# Substitutions in a nanobody designed against a DUF4440 domain-containing protein

The target is a DUF4440 domain-containing protein from an Actinomycetes bacterium.

Target sequence: MISKLEVQKAAAEIVAAFGSHNSDQYFSAFDPQATFIFHNTNTVLRNRFEYEKLWKVWESEGFHVISCESTQPLIQIISSEVAIFTHHVATQSTFGFGSTVTQERETIIFRLVNQKLLGIHEHLSLNPNFLS

Starting nanobody, numbered sequentially along the chain: DVQLVESGGGSVQAGGSLRLSCAASGRGVKVNAMAWFRQAPGKEREFVVAIGRRSGMTSYADSVKGRFTISVDNAKDTVYLQMNSLKPEDTAVYYCAAFVEDLSTGEYAYYWGLGTQVTVSS

A model of the two together, with the target as the first chain:
């Protein structure tokens, strides 16, 4: 049975890796067959490789994460192997020209795989409280 | 080297629209992203919008979201900035910028245009 503490730790590791632009550590936190929905893409990314490929394109365009702040975590333990994690994120990033802060809400579905919690789905949406 | 030439600046009354363009040219380079910055007199140059040429991903400053739209014409290596609902505080020199990869070295560099004046009267 996975615990809320284990889910909190797994999510914190993702936030730290993403926030430091540590691509290897960030992507290692997701299952190779994980799926991703981002508000700034028009298709579902069908596996981790598709996201890694897009990430490389973004980097070639000057993309870099400067910081990532996670707040208001909520954890639902669904089964002995599956949990849902939601939080608010404030991401400071650049396309090489200047930085902006994007305020988002994120859902990550975790699954226990070989004694490690891996993200198997991520859904990211803009936070309506910061839309103007 | 890369040259960026802006055009489309001018004067307009508040609530009006203008469309800026920026043409990029250069040999042995790949223009990976383009952006617009602006600088009002006595102020720091500030970011307005950027677009990734391959991904199409855009990033807008909060002050222009919903009013400005960036687009690209990859066939002409040109970026456009459609500015609607203009306000007097949008008055500035608008600079085009490009994030460029040198195809022979793989190194990245930023290039800037000379700017085009936008004036919005109340």
């Amino acid at each position: 049975m996975i615990s809320k503490l284990e889910v909190q730790k797994a999510a914190a590791e993702i936030v730290a890796a993403f926030g430091s632009h540590n691509s290897d550590q960030y992507f290692s936190a997701f299952d190779p067959q994980a799926t991703f929905i981002f508000h700034n893409t028009n298709t579902v990314l069908r596996n981790r490789f598709e996201y890694e490929k897009l990430w490389k394109v973004w980097e070639s365009e000057g993309f870099h994460v400067i910081s990532c702040e996670s707040t208001q975590p909520l954890i639902q333990i669904i089964s002995s192997e599956v949990a849902i994690f939601t939080h608010h994120v404030a991401t400071q990033s650049t396309f090489g020209f200047g930085s902006t802060v994007t305020q988002e809400r994120e859902t990550i579905i975790f699954r226990l795989v070989n004694q490690k919690l891996l993200g198997i789905h991520e859904h990211l949406s803009l936070n309506p409280n910061f839309l103007s | 080297d890369v040259q960026l030439v802006e055009s489309g600046g001018g004067s307009v009354q508040a609530g009006g629209s203008l469309r800026l363009s920026c043409a990029a040219s250069g040999r042995g380079v790949k223009v990976n992203a383009m952006a617009w910055f602006r600088q009002a007199p006595g102020k720091e140059r500030e970011f307005v919008v950027a677009i990734g040429r391959r991904s199409g991903m855009t990033s807008y400053a909060d002050s222009v979201k919903g009013r400005f739209t960036i687009s690209v014409d990859n066939a002409k290596d040109t970026v456009y900035l459609q500015m609607n609902s203009l306000k007097p505080e949008d008055t500035a020199v608008y600079y085009c910028a490009a994030f460029v990869e040198d195809l022979s070295t793989g190194e990245y560099a930023y290039y800037w245009g000379l700017g085009t004046q936008v004036t919005v009267s109340s």

All structures and binding effects described here are computed predictions, and none has been measured.

1. Ala33Tyr is predicted to make the nanobody a far looser binder than the starting design. The original alanine, in CDR1, packs against the target's Glu61 and Phe97. With tyrosine there, the model cannot place the nanobody on the target with confidence, so no new contacts can be described. The likely explanation is that a large ring does not fit where a methyl group already reaches the target. Alanine is retained.

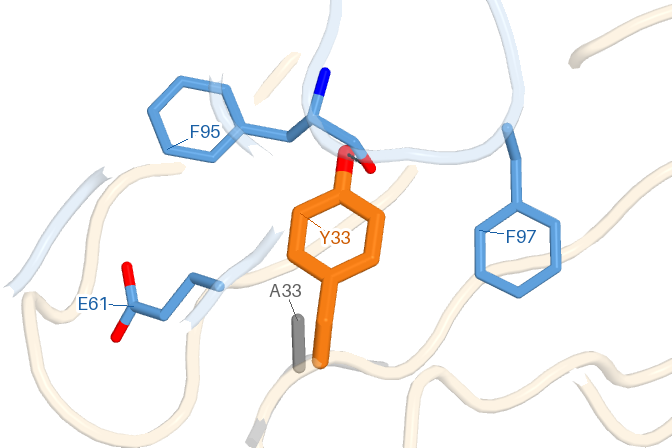
Ala33Tyr beside the target's Glu61, Phe95 and Phe97, with the old side chain in gray, the new one in orange and target residues in blue. Throughout, dashed lines are the polar contacts of just the one model drawn; the text counts only contacts that most of the models share.

2. By the model's reckoning, the Ala35Val mutant binds about as well as the starting design. Ala35 of CDR1 touches the target's Phe97, whereas valine makes no consistent contact with the target. The binder's Ala33, Ala97 and Phe99 also lose Phe97, while its Trp112 picks up that ring and its Arg54 gains a hydrogen bond to the target's Ser60. The extra bulk seems to rearrange the packing without improving it, and the substitution is not kept.

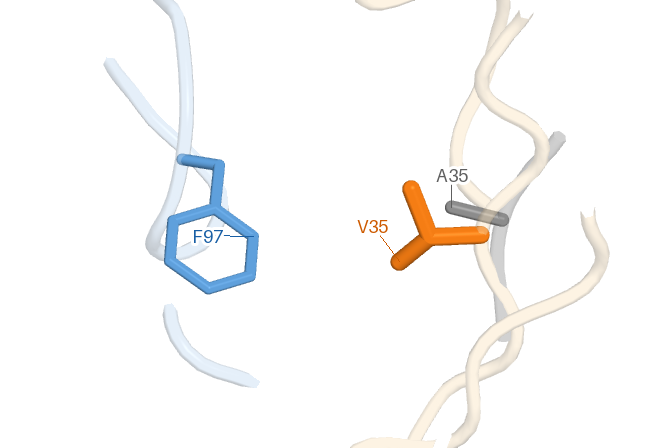
Ala35Val and the target's Phe97.

3. With Tyr108Phe in place, the nanobody is expected to bind much as before. This CDR3 residue only grazes the target's Ser60, with or without its hydroxyl, which suggests that the hydroxyl contributes little. Elsewhere, the binder's Ser59 gains contact with the target's Phe95, and its Ala33 loses contact with Phe97. The starting design remains the best design so far.

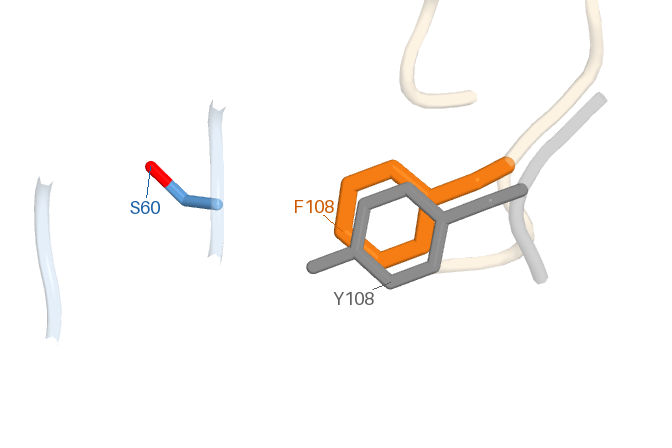
Tyr108Phe and the target's Ser60.

4. Incorporating Tyr110Ser leaves the predicted affinity about the same. Tyr110, in CDR3, hydrogen-bonds to the backbone of the target's Gly96 and packs against Gly96 and Phe97. Serine keeps the bond but gives up the packing. The binder's Phe99 gains contact with Gly96, while its Ala33 loses Phe97 and its Ser59 loses a hydrogen bond to the target's Thr100. A ring at position 110 appears dispensable, but removing it brings no advantage, so tyrosine stays.

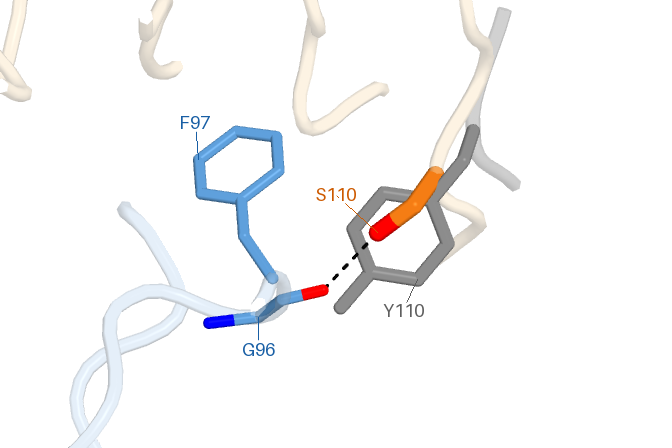
Tyr110Ser with the target's Gly96 and Phe97.

5. After Ser55Gly, the computed affinity is far lower than that of the starting design. Ser55, in CDR2, hydrogen-bonds through both its backbone and its side chain to Glu61, a helical residue of the target. The glycine mutant yields no reliable model of the complex. Glycine removes the hydroxyl and makes the backbone more flexible, and either change could undermine the hold on the glutamate. Serine is retained.

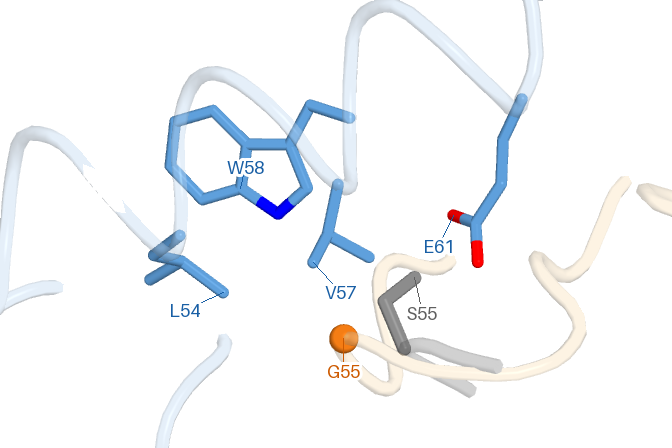
Ser55Gly near the target's Leu54, Val57, Trp58 and Glu61.

6. Tyr110His likely makes the nanobody neither tighter nor looser than the starting design. Histidine reproduces the tyrosine's hydrogen bond to the backbone of the target's Gly96, as well as its packing on Gly96 and Phe97. One polar ring can apparently stand in for another against this loop. The substitution is not carried forward.

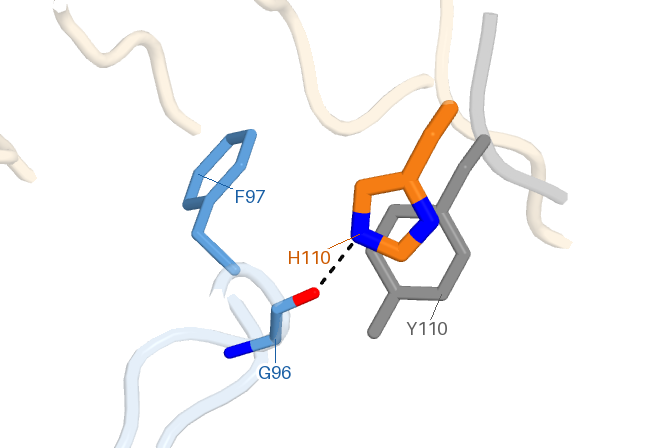
Tyr110His with the target's Gly96 and Phe97.

7. The model rates the Arg53Leu mutant a stronger binder than the starting design. Arg53, in CDR2, makes a hydrogen bond from its backbone to the target's Glu61, whereas leucine has only a marginal contact with that residue. The contacts therefore do not explain the gain, although the arginine side chain makes no salt bridge that leucine would have to replace. This mutant becomes the best design so far.

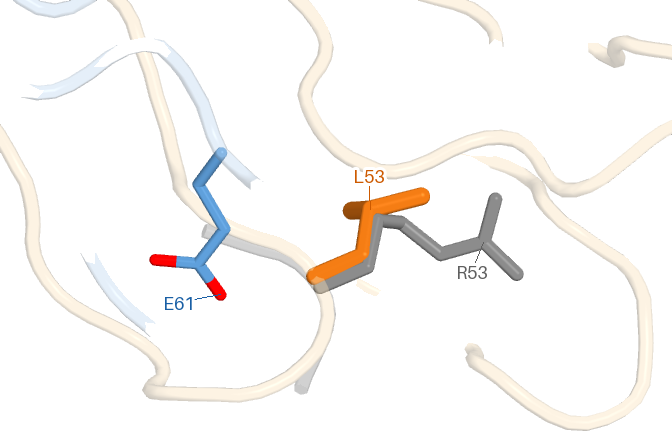
Arg53Leu and the target's Glu61.

8. With Tyr110His added to the Arg53Leu design, the nanobody plausibly binds about the same, according to the prediction. Histidine keeps the hydrogen bond to the backbone of the target's Gly96 and the packing on Phe97, but no longer packs on Gly96. The binder's Phe99 also loses contact with the target's Ser60. These losses seem to matter little, and the best design so far keeps its tyrosine.

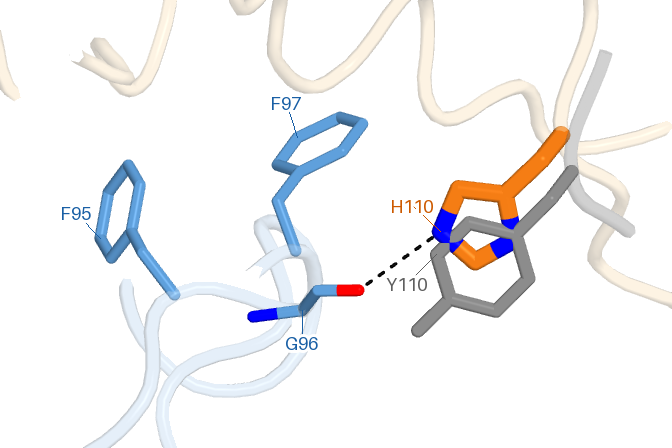
Tyr110His beside the target's Phe95, Gly96 and Phe97.

9. Incorporating Arg54Ile is predicted to raise affinity above that of the best design so far. Arg54, in CDR2, packs on the target's Val57 and hydrogen-bonds through its backbone to Glu61. Isoleucine preserves both interactions and also packs against Glu61, although the binder's Phe47 loses contact with the target's Gly98. A compact, branched hydrocarbon probably suits the valine and the nonpolar stem of the glutamate better than a long, charged side chain does. The substitution is carried forward with Arg53Leu.

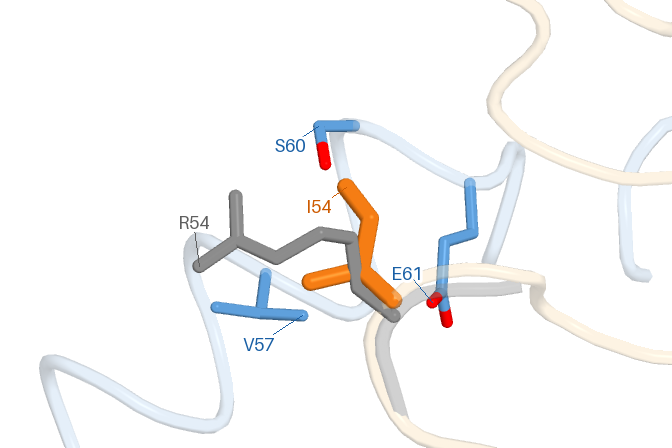
Arg54Ile beside the target's Val57, Ser60 and Glu61.

10. After Tyr110His is introduced into the Arg53Leu + Arg54Ile design, the modelled affinity is essentially unchanged. Like tyrosine, histidine bonds to the backbone of the target's Gly96 and packs on Gly96 and Phe97. The two rings appear interchangeable in this background too, and Tyr110 is left in place.

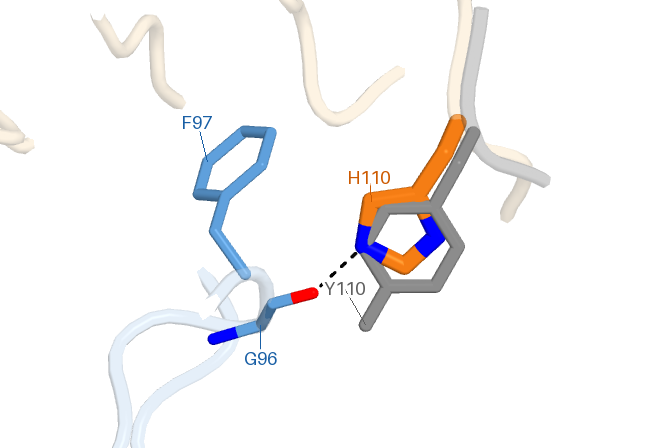
Tyr110His against the target's Gly96 and Phe97.

11. Ser55Thr is predicted to give a looser binder than the best design so far. Threonine keeps both of the serine's hydrogen bonds to the target's Glu61 and adds packing on Val57 and Glu61, so the contacts alone do not account for the decline. One possibility is that the added methyl group crowds the target's helix or strains the CDR2 turn. A hydroxyl is apparently not sufficient here, and serine stays.

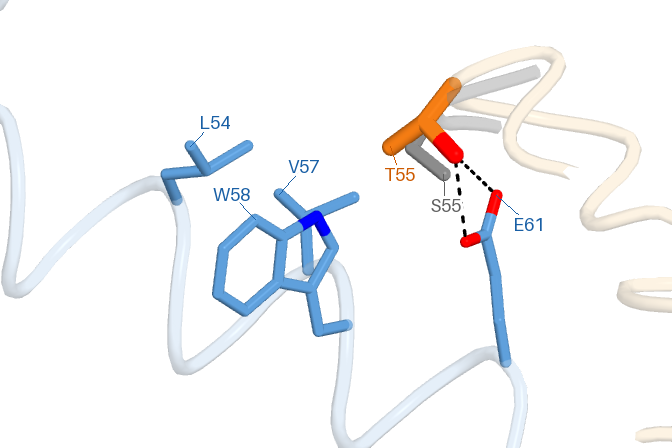
Ser55Thr near the target's Leu54, Val57, Trp58 and Glu61.

12. By the model's reckoning, the Phe99Arg mutant binds more strongly than the best design so far. Phe99, in CDR3, packs on the target's Ser60, Glu61, Gly62 and Phe97. Arginine retains all of this and adds a hydrogen bond to the backbone of Ser60. Elsewhere, the binder's Phe47 regains the target's Gly98, and its Tyr110 loses the bond to Gly96. Arginine probably succeeds because its long stem can pack in place of the ring, while its charged tip suits the carbonyl oxygens exposed at the end of a helix. The substitution joins Arg53Leu + Arg54Ile.

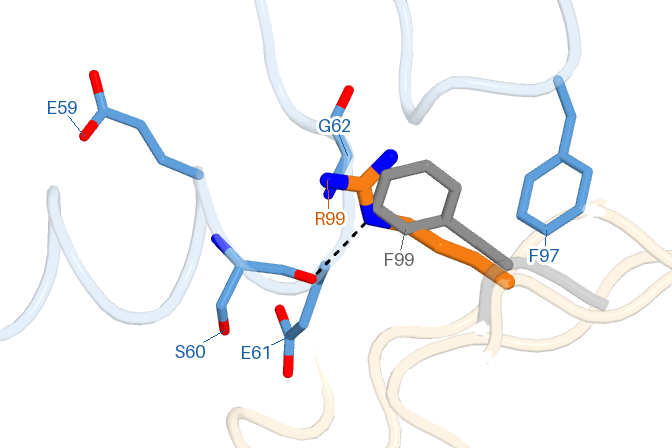
Phe99Arg with the target's Glu59, Ser60, Glu61, Gly62 and Phe97.

13. With Ala33Phe in place, the nanobody is expected to bind far worse than the best design so far. Phenylalanine keeps the alanine's contacts with the target's Glu61 and Phe97 and also reaches Phe95. However, the binder's Ala35 and Phe47 lose Phe97, and Phe47 loses Gly98 as well. New contacts from the binder's Met57 to the target's Asn40, and from its Trp112 to Phe97, evidently do not compensate. Together with Ala33Tyr, this suggests that an aromatic ring here displaces the target's loop from its seat. Alanine is retained.

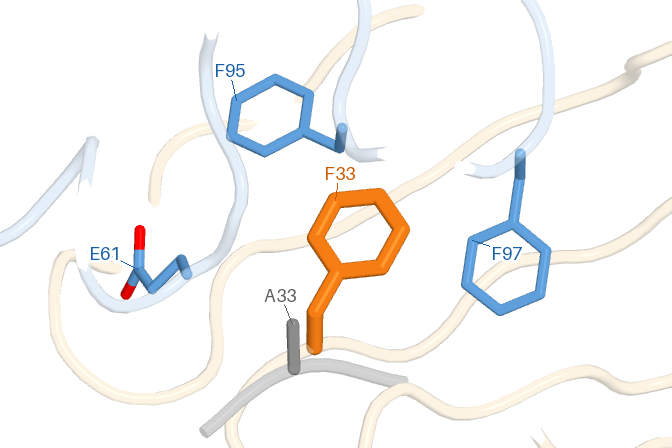
Ala33Phe among the target's Glu61, Phe95 and Phe97.

14. Incorporating Ser55Asn sharply reduces the predicted affinity relative to the best design so far. Asparagine keeps the backbone hydrogen bond to the target's Glu61 and touches the target's Leu54, but the side-chain bond to Glu61 is gone. Taken with the glycine and threonine mutants, this implies that the position needs both a hydroxyl and a small, unbranched side chain. The substitution is discarded.

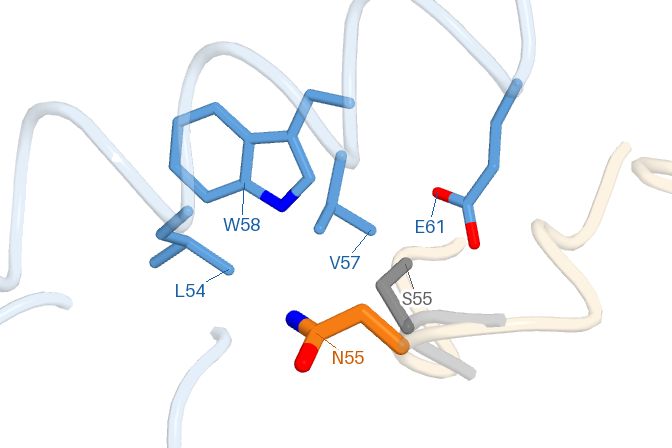
Ser55Asn near the target's Leu54, Val57, Trp58 and Glu61.

15. After Ala35Met, the computed affinity is about equal to that of the best design so far. Methionine gives up the alanine's contact with the target's Phe97 and merely brushes Phe95. The binder's Ala33, Ala97 and Arg99 also lose Phe97, while its Trp112 gains it. As with valine, a larger side chain seems to shift the ring to other partners without net benefit, so alanine stays.

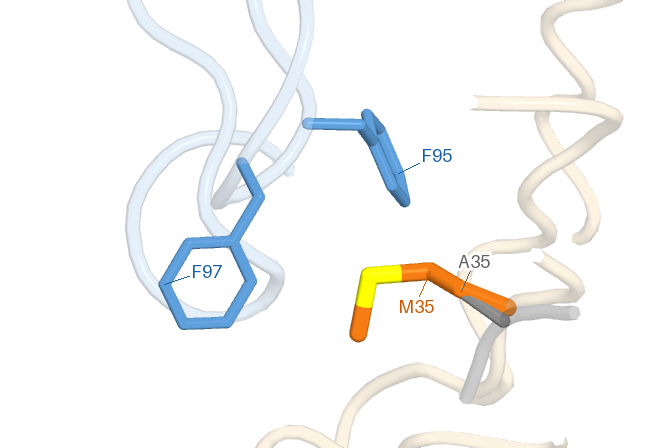
Ala35Met with the target's Phe95 and Phe97.

The best design overall is Arg53Leu + Arg54Ile + Phe99Arg. It has a confidently modelled interface and is predicted to bind far better than the starting nanobody.

Final sequence: DVQLVESGGGSVQAGGSLRLSCAASGRGVKVNAMAWFRQAPGKEREFVVAIGLISGMTSYADSVKGRFTISVDNAKDTVYLQMNSLKPEDTAVYYCAARVEDLSTGEYAYYWGLGTQVTVSS

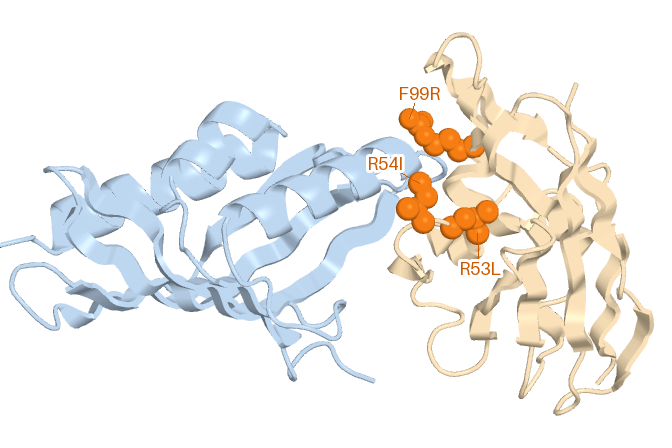
The final complex, with the target in pale blue, the nanobody in pale orange and the side chains that differ from the start as orange spheres.

The predictions favor a binder that engages two features of this target. The first is the loop from Phe95 to Gly98. Its Phe97 rests among the binder's small Ala33, Ala35 and Ala97, the aromatic Phe37, Phe47 and Tyr110, and Arg99. The binder's Ala50 and Met57 cover Phe95, and its Ser59 hydrogen-bonds to the target's nearby Thr100. Position 33 is best kept small, since both aromatic replacements bring large predicted losses. Position 35 tolerates valine or methionine, position 108 phenylalanine, and position 110 serine or histidine, all without predicted gain.

The second feature is the end of the target's helix, from Val57 to Glu61. Here the predictions favor serine at binder position 55, bonded to Glu61 through backbone and side chain, and they disfavor glycine, asparagine and, less severely, threonine. They favor a branched hydrophobic residue at 54 to pack on Val57 and Glu61, and leucine over arginine at 53, for reasons the contacts leave open. At 99 they favor arginine, which packs across both features and joins the binder's Asn32 in bonding to the backbone of the target's Ser60. What they chiefly warn against is adding aromatic bulk at 33 or disturbing the serine at 55.